# Mutating a helical minibinder against an isochorismatase-like domain-containing protein

The starting design was an 83-residue minibinder, modelled with its first two helices lying against a mostly helical surface of its target, an isochorismatase-like domain-containing protein.

Target sequence: MTHPFADAVEPARVAPGRTALLLIDFSNDFVDPAGKAATVGKRDVSHAVSAIANARRLLQAARASGVTVIHCLHTTLPDGRSDSPVWRDARSRATYSATDICEDGTWGQQPVTALAPEGGDLIVKKYRYGAFTGTELELVMRSVGIGSVVCAGVSTNVCVDTTAREAFAREISVHIAHDACASWDMALHEASLLTAAQRFAVVADTSAFETAWSAPTSEGIR

Starting binder sequence: NPDLERRLENLAKQGFDFAKELDDAAYKGENPEKVKEVYAIFAVMFEAIFKAQDTKSLEIKSEIADIMQKALAAAQALLRSKN

Computed backbone of the complex, before any changes:
Amino acid sequence: MTHPFADAVEPARVAPGRTALLLIDFSNDFVDPAGKAATVGKRDVSHAVSAIANARRLLQAARASGVTVIHCLHTTLPDGRSDSPVWRDARSRATYSATDICEDGTWGQQPVTALAPEGGDLIVKKYRYGAFTGTELELVMRSVGIGSVVCAGVSTNVCVDTTAREAFAREISVHIAHDACASWDMALHEASLLTAAQRFAVVADTSAFETAWSAPTSEGIR
Amino acid sequence: NPDLERRLENLAKQGFDFAKELDDAAYKGENPEKVKEVYAIFAVMFEAIFKAQDTKSLEIKSEIADIMQKALAAAQALLRSKN
Repeated sequence: MTHPFADAVEPARVAPGRTALLLIDFSNDFVDPAGKAATVGKRDVSHAVSAIANARRLLQAARASGVTVIHCLHTTLPDGRSDSPVWRDARSRATYSATDICEDGTWGQQPVTALAPEGGDLIVKKYRYGAFTGTELELVMRSVGIGSVVCAGVSTNVCVDTTAREAFAREISVHIAHDACASWDMALHEASLLTAAQRFAVVADTSAFETAWSAPTSEGIR
Repeated sequence: NPDLERRLENLAKQGFDFAKELDDAAYKGENPEKVKEVYAIFAVMFEAIFKAQDTKSLEIKSEIADIMQKALAAAQALLRSKN
């Protein structure tokens, strides 16, 4: 069966001046062996190793090319202040999630060291699966003229998928670096990426975005 | 030092090529405990890559290249072993 993933990404689709790299939920609590997904939720976080390595490649290329970097970081407020009844009900079915996972102000909420924010990066705290729901993300993107996103993160089939669909619904061009995404369920990971590629996103590997961002700008030379 | 930088670049490329093989093995679901062990070894390599990017010391970079090479070889040998 032919994969619907793209072998290359046209540079104009991801032009640095109008594109954001969204690094979604690369937090210690989600992906570090000492984080709560592993220690409380008993999740095997080893699948995130290659995704983090590829996300760092994207991050370096984005910074070098002037692509806006936005860290979208799941955040739990203390004393249940971010928890609605609907959210608590959904979490009660998720055995991998501690009630205080990614608690604000903790190491668990911070991004992994490999993807540490720098002074030019933006940080958006999110309180649900999608990075747009209940956050300033859309306002920030429209204020600086961003009409295109490249998504990387965890989990592919939940927070990445939800964020990508939220962006698409807002008429934003959506791209996913599939090898910079990870999930605890490889079948759901693949299904989510195939669905995205068929319906609402350009799905390519990290090297395709590195190539697109290294292309010369059109200043009369090419 | 262009020879050392070239060696580091080649080892990184080999690591990302191997990551594709490892991710494919994880997707297929065969030998999940072996795949988990291979990921743990492979993580050593990527930690080394990141440390090499953070230092200017040629001596430390050379030591890191040795670690990267050993970790990659060990991860490849384990993944390809019969079980």

All structures and binding outcomes described here were computational predictions, and none was measured.

On binder helix 1, Phe16 rested against target Ala53, Asn54 and Arg57, Asp23 hydrogen-bonded to target Ser50, and Tyr27 met target Met186 and Glu190. Along helix 2, Lys36, Tyr39, Ala43, Phe46 and Phe50 followed the target surface from Asp44 to Arg56. Beyond them, binder Gln53 and Asp54 made polar contacts around target Arg56.

Each round tested a mutation on the baseline, meaning the best design up to that point.

## Round 1: Ala43Val

The binder carrying Ala43Val was predicted to bind worse than the starting design. Ala43, on helix 2, had set its methyl group against target Val49. The variant could not be placed reliably on the target, so its contacts were unknown, but a branched side chain may have been too bulky where the helices met.

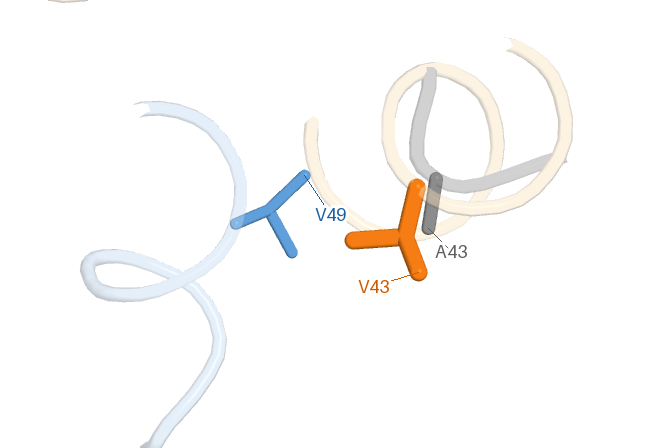
Ala43Val overlaid on the earlier pose near target Val49, with the old side chain gray, the new one orange and the target blue. Dashes in these pictures mark polar contacts in a single prediction; the text counts only contacts that most of the models share.

## Round 2: Tyr39His

Tyr39His reduced predicted binding and was set aside. The tyrosine, on binder helix 2, had lain against target Ser46 and His47, whereas the histidine variant had no dependable bound arrangement. Histidine is also aromatic, but its smaller, more polar ring may have covered this patch less well.

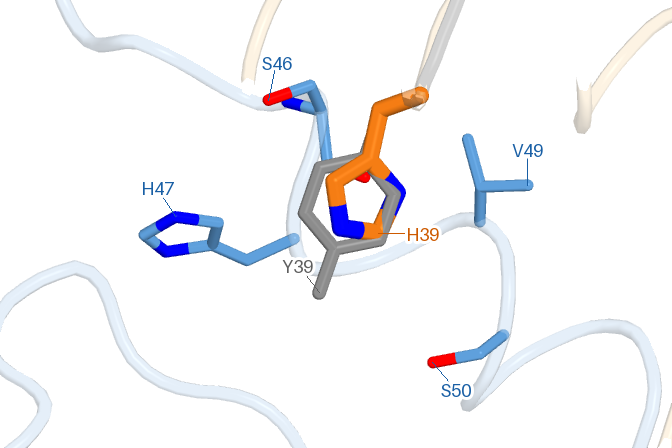
Tyr39His superimposed on the earlier pose, with target Ser46, His47, Val49 and Ser50.

## Round 3: Gln53Asn

With Gln53Asn, the design ranked worse. Binder Gln53 had hydrogen-bonded to target Arg56 and Gln60 from the far end of helix 2. Asparagine carries the same amide on a chain one carbon shorter and may have fallen short of those partners, although the variant's position was too uncertain to confirm this.

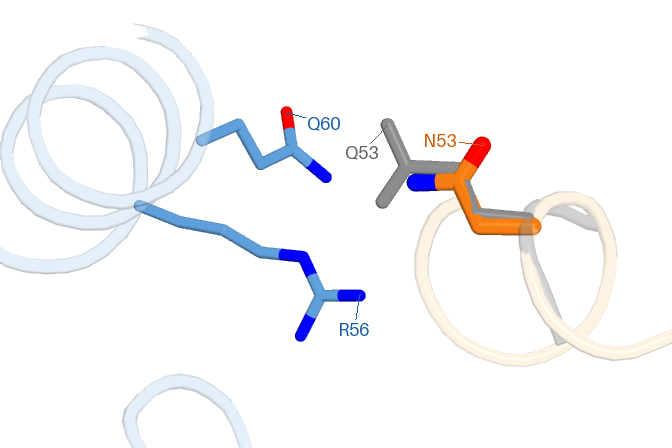
Gln53Asn laid over the earlier pose, beside target Arg56 and Gln60.

## Round 4: Phe16Val

Phe16Val, on binder helix 1, was predicted to be damaging. The phenyl ring had spread across target Ala53, Asn54 and Arg57, and no convincing complex emerged without it. Valine offers less surface and is less suited to a helix, either of which could have contributed.

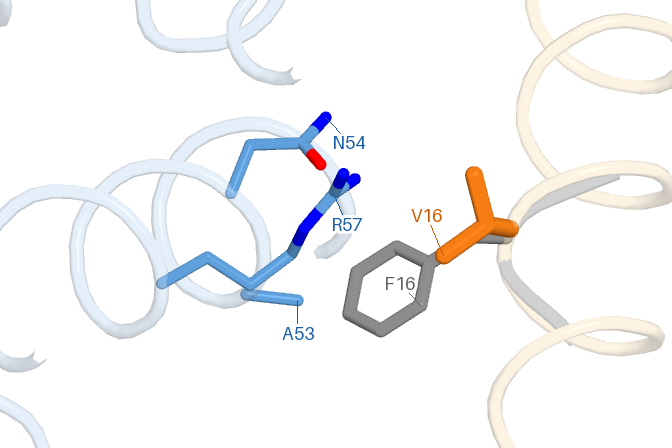
Phe16Val overlaid on the earlier pose, with target Ala53, Asn54 and Arg57.

## Round 5: Tyr39Asn

Tyr39Asn ranked worse, leaving the starting design as the baseline. It removed the binder ring that had met target Ser46 and His47, and the new contacts could not be established. Since histidine had also lost ground, the likely preference here was for a large aromatic surface over a smaller polar group.

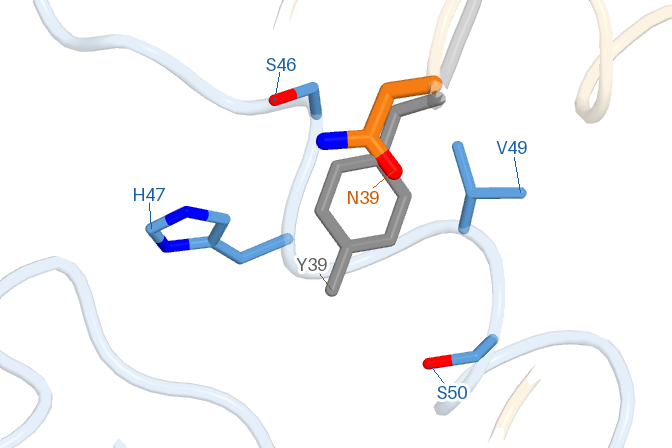
Tyr39Asn superimposed on the earlier pose, near target Ser46, His47, Val49 and Ser50.

## Round 6: Ile64Ser

Ile64Ser greatly improved predicted binding and became the new baseline. Position 64 lay on binder helix 3, where neither isoleucine nor serine made a consistent contact with the target, so the contacts did not explain the gain. Exchanging a bulky hydrophobic residue for a small polar one may have altered how the binder's own helices settled together.

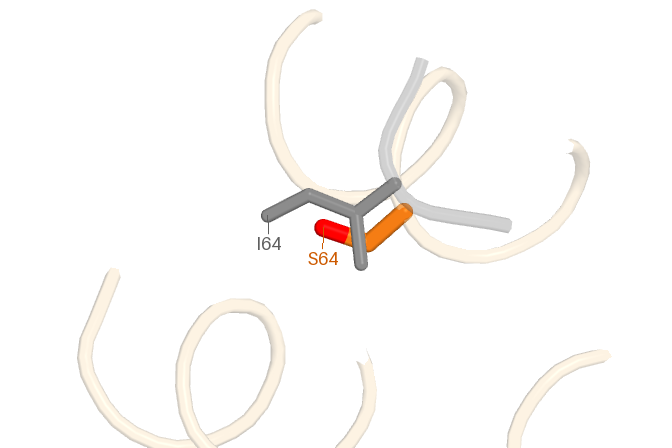
Close-up of Ile64Ser, with no target residue near enough to be drawn.

## Round 7: Gln53Arg

Added to the Ile64Ser baseline, Gln53Arg ranked far worse and was dropped. The binder's glutamine had formed hydrogen bonds with target Arg56 and Gln60, while the arginine variant had no trustworthy placement. A long, positively charged side chain would probably be repelled by target Arg56. Together with the asparagine result, this suggested a need for a neutral polar group with glutamine's reach.

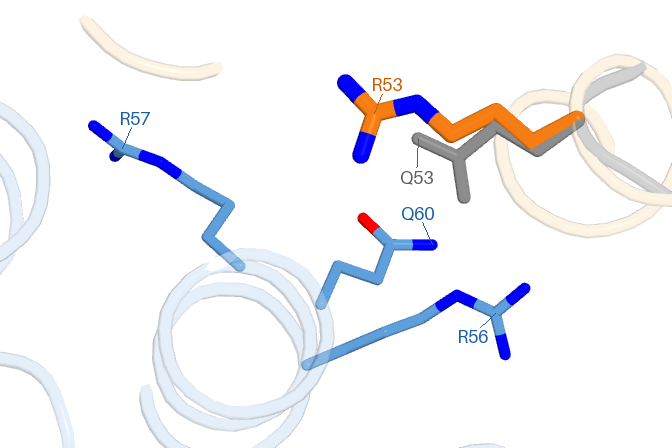
Gln53Arg laid over the earlier pose, with target Arg56, Arg57 and Gln60.

## Round 8: Glu37Arg

Predicted binding was essentially unchanged by Glu37Arg, and the mutation was not kept. Although it lay on binder helix 2, position 37 did not regularly engage the target with either side chain. That probably explained why even a reversal of charge was tolerated.

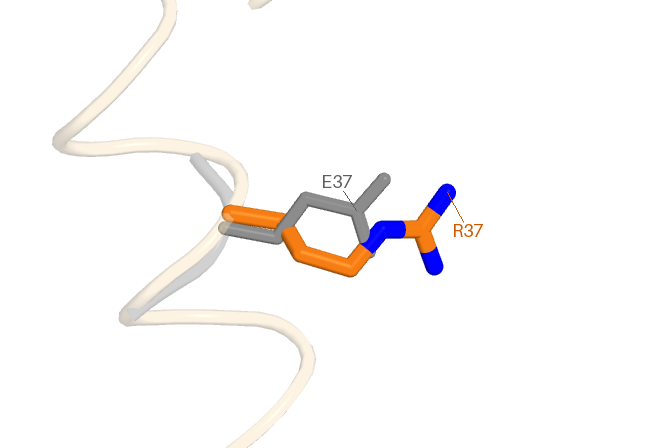
Close-up of Glu37Arg, with no target residue within drawing distance.

## Round 9: Ile49Leu

The Ile49Leu variant was predicted to bind better, so this mutation joined Ile64Ser in the baseline. Neither residue at this helix 2 position held a lasting contact with the target. Nearby, binder Phe46 lost its contact with target Ser50, which offered no obvious reason for a gain. Leucine generally favors helices more than its beta-branched isomer does, and it may have steadied the binding helix.

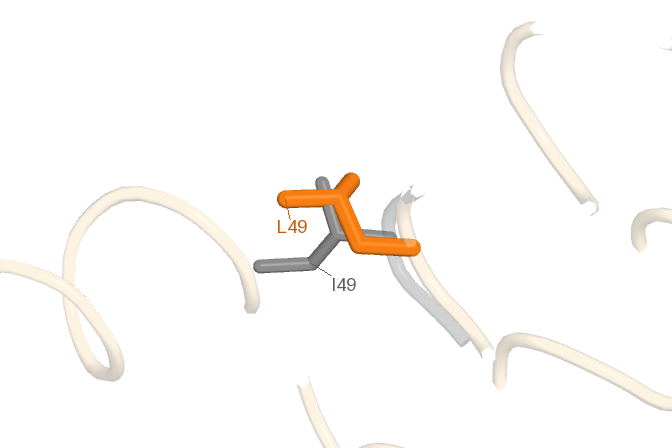
Close-up of Ile49Leu, with no target residue close enough to show.

## Round 10: Phe16Val

Tested on the updated baseline, Phe16Val sharply reduced predicted binding. Binder Phe16 had still covered target Ala53, Asn54 and Arg57, and the valine variant again could not be positioned with confidence. The gains made elsewhere had apparently not made the ring dispensable.

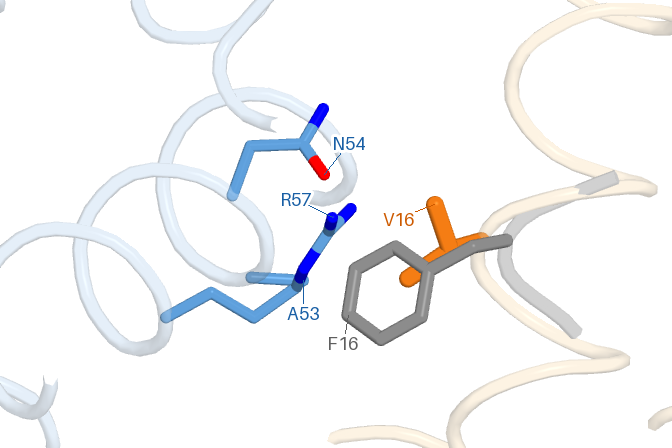
Phe16Val beside target Ala53, Asn54 and Arg57.

## Round 11: Phe16Tyr

Phe16Tyr ranked worse, and the binder kept its phenylalanine. Tyrosine preserved the contacts with target Ala53, Asn54 and Arg57 and added a hydrogen bond to the backbone of target Ala53, so the contacts alone did not account for the decline. One possibility was that taking the hydroxyl out of water cost more than the new bond returned.

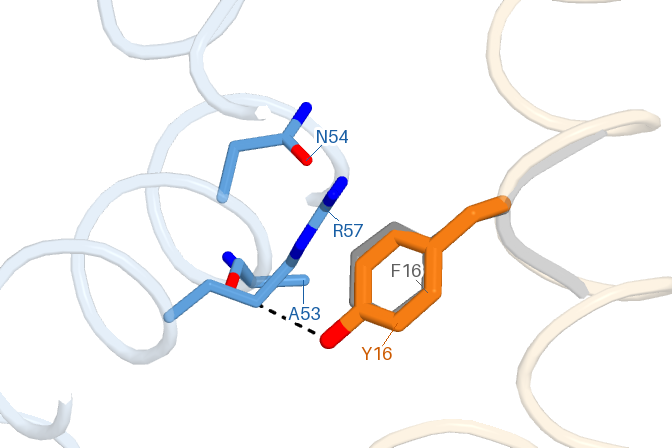
Phe16Tyr with target Ala53, Asn54 and Arg57.

## Round 12: Ala43Gly

Ala43Gly was predicted to be damaging and was not retained. Where the binder's alanine had nestled against target Val49, glycine only grazed it. Glycine lacks the methyl group and also tends to loosen helices. With valine disfavored too, the position appeared to suit a side chain of just alanine's size.

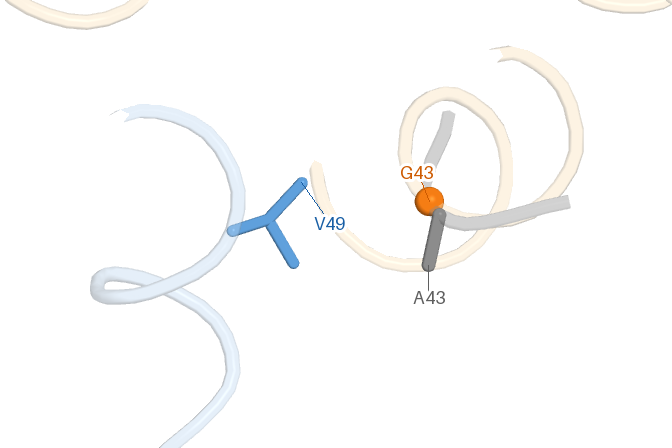
Ala43Gly next to target Val49.

## Round 13: Ala19Ile

The design with Ala19Ile was predicted to bind far worse than the baseline. Ala19, on binder helix 1, had made only glancing contact with target Ser50, whereas isoleucine pressed against it. The added bulk may have crowded this polar residue, the hydrogen-bond partner of binder Asp23. More contact did not mean a better ranking.

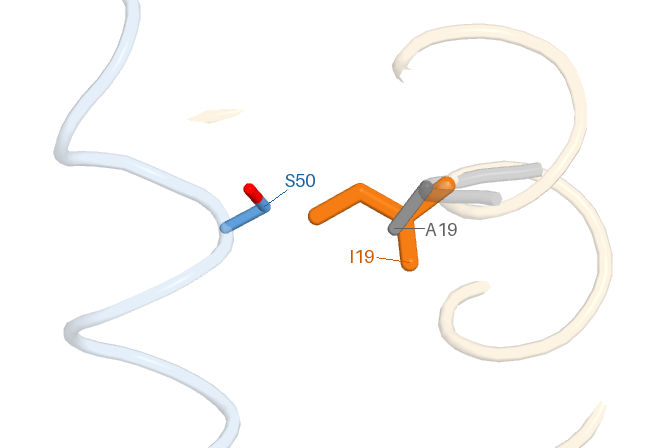
Ala19Ile next to target Ser50.

## Round 14: Lys20Thr

Predicted binding fell with Lys20Thr, so the lysine stayed. From binder helix 1, it had just reached Asp205 in a target loop, and threonine did not maintain that contact. Opposite charges attract even without tight packing, so losing the positive charge may have mattered, as may threonine's lower helix propensity.

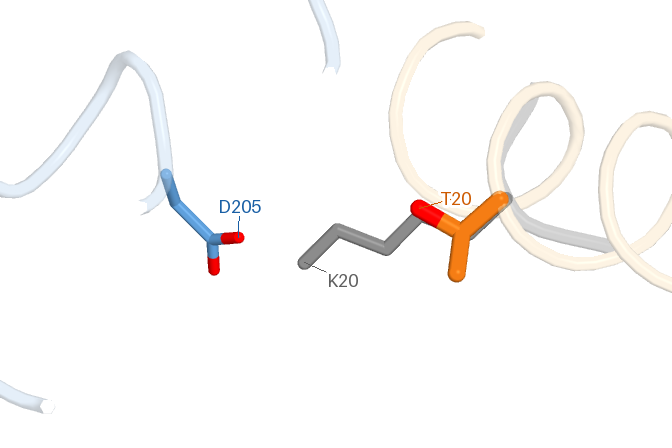
Lys20Thr shown with target Asp205.

## Round 15: Phe42His

Phe42His was predicted to be tolerated, ranking about level with the baseline, and was not carried forward. Phe42, on binder helix 2, had brushed target Val49 and Ser50, while histidine made no persistent contact.

Elsewhere, binder Ala43 gained contact with target Ser46, binder Phe46 with target Ser50, and binder Phe50 with target Ile52. Binder Asp23, however, lost its hydrogen bond to target Ser50. These changes may have roughly cancelled.

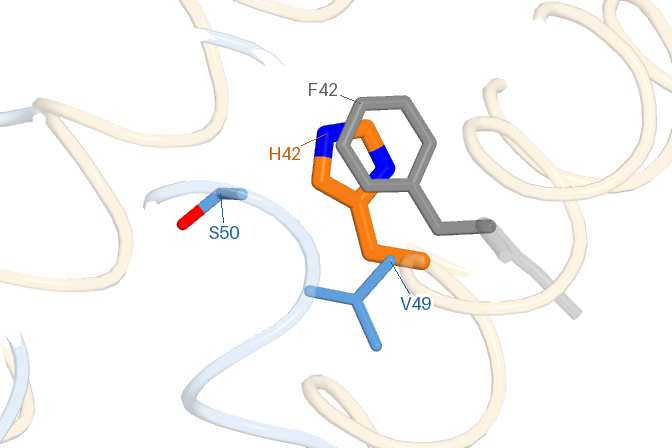
Phe42His beside target Val49 and Ser50.

## Round 16: Phe42Met

Phe42Met was predicted to be advantageous and entered the baseline alongside Ile49Leu and Ile64Ser. The binder's phenylalanine had skimmed target Val49 and Ser50, and methionine kept only a light touch on Val49, so added contact was not the explanation. A flexible, nonpolar chain may have fitted the edge of the interface more easily than the rigid ring of either phenylalanine or histidine.

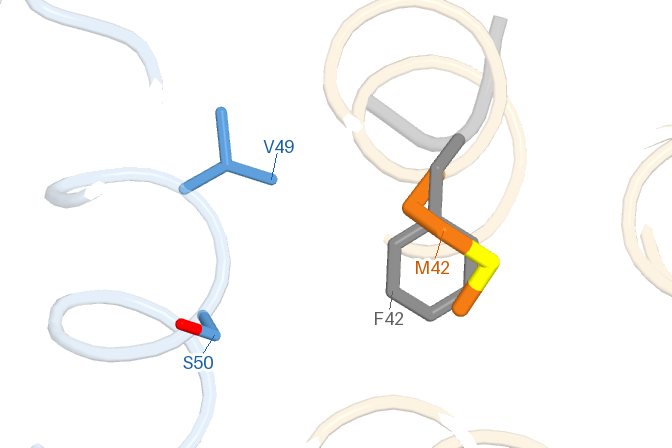
Phe42Met with target Val49 and Ser50.

## Round 17: Phe46Leu

Phe46Leu ranked far worse, and the baseline stood. Phe46, on binder helix 2, had spanned target Val49 and Ala53, but the leucine variant yielded no reliable binding geometry. Leucine is also hydrophobic, which suggested that these small target side chains called for the reach and flat face of the ring.

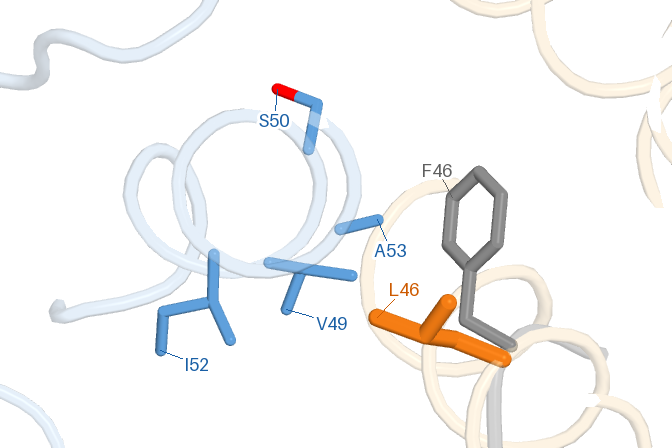
Phe46Leu overlaid on the earlier pose, with target Val49, Ser50, Ile52 and Ala53.

## The final design

The best design combined Phe42Met, Ile49Leu and Ile64Ser, and it ranked far better than the start.

Final binder sequence: NPDLERRLENLAKQGFDFAKELDDAAYKGENPEKVKEVYAIMAVMFEALFKAQDTKSLEIKSESADIMQKALAAAQALLRSKN

Its interface was modelled with confidence and retained the starting contacts described above. In addition, binder Lys20 formed a salt bridge with target Asp205, binder Ala26 lay against target Met186, and binder Phe46 reached target Val49 as well as Ala53. None of the retained mutations supplied a major contact itself, suggesting that they acted indirectly.

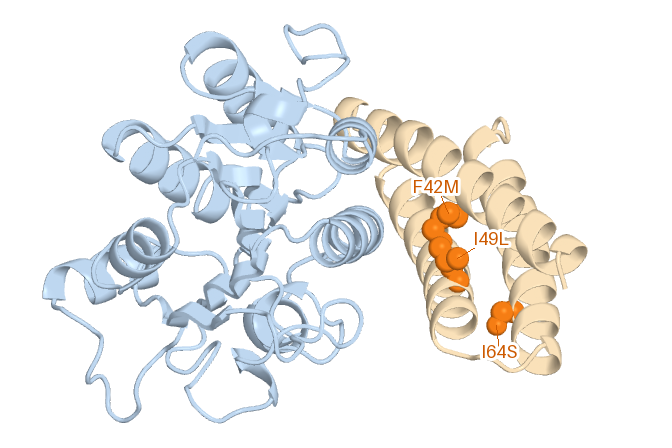
The whole final complex, with the target pale blue, the binder pale orange and the side chains changed by Phe42Met, Ile49Leu and Ile64Ser as orange spheres.

## What this target wants from a binder

The predictions favored aromatic binder side chains along the target's helical surface: Tyr39 against Ser46 and His47, Phe46 over Val49 and Ala53, and Phe16 across Ala53, Asn54 and Arg57. Among these rings, they preferred small alanines at binder positions 19 and 43. For polar contacts, they favored glutamine at binder position 53, facing target Arg56 and Gln60, and lysine at 20, near target Asp205. Binder Asp23, Ala26, Tyr27, Lys36, Phe50 and Asp54 also formed part of the interface, but their preferences went untested.

Outside the main contacts, the predictions favored methionine at binder position 42, leucine at 49 and serine at 64. They argued against shrinking the rings at 16, 39 and 46, adding a hydroxyl at 16, adding bulk at 19, placing valine or glycine at 43, replacing Lys20 with threonine, and giving position 53 a shorter or positively charged side chain.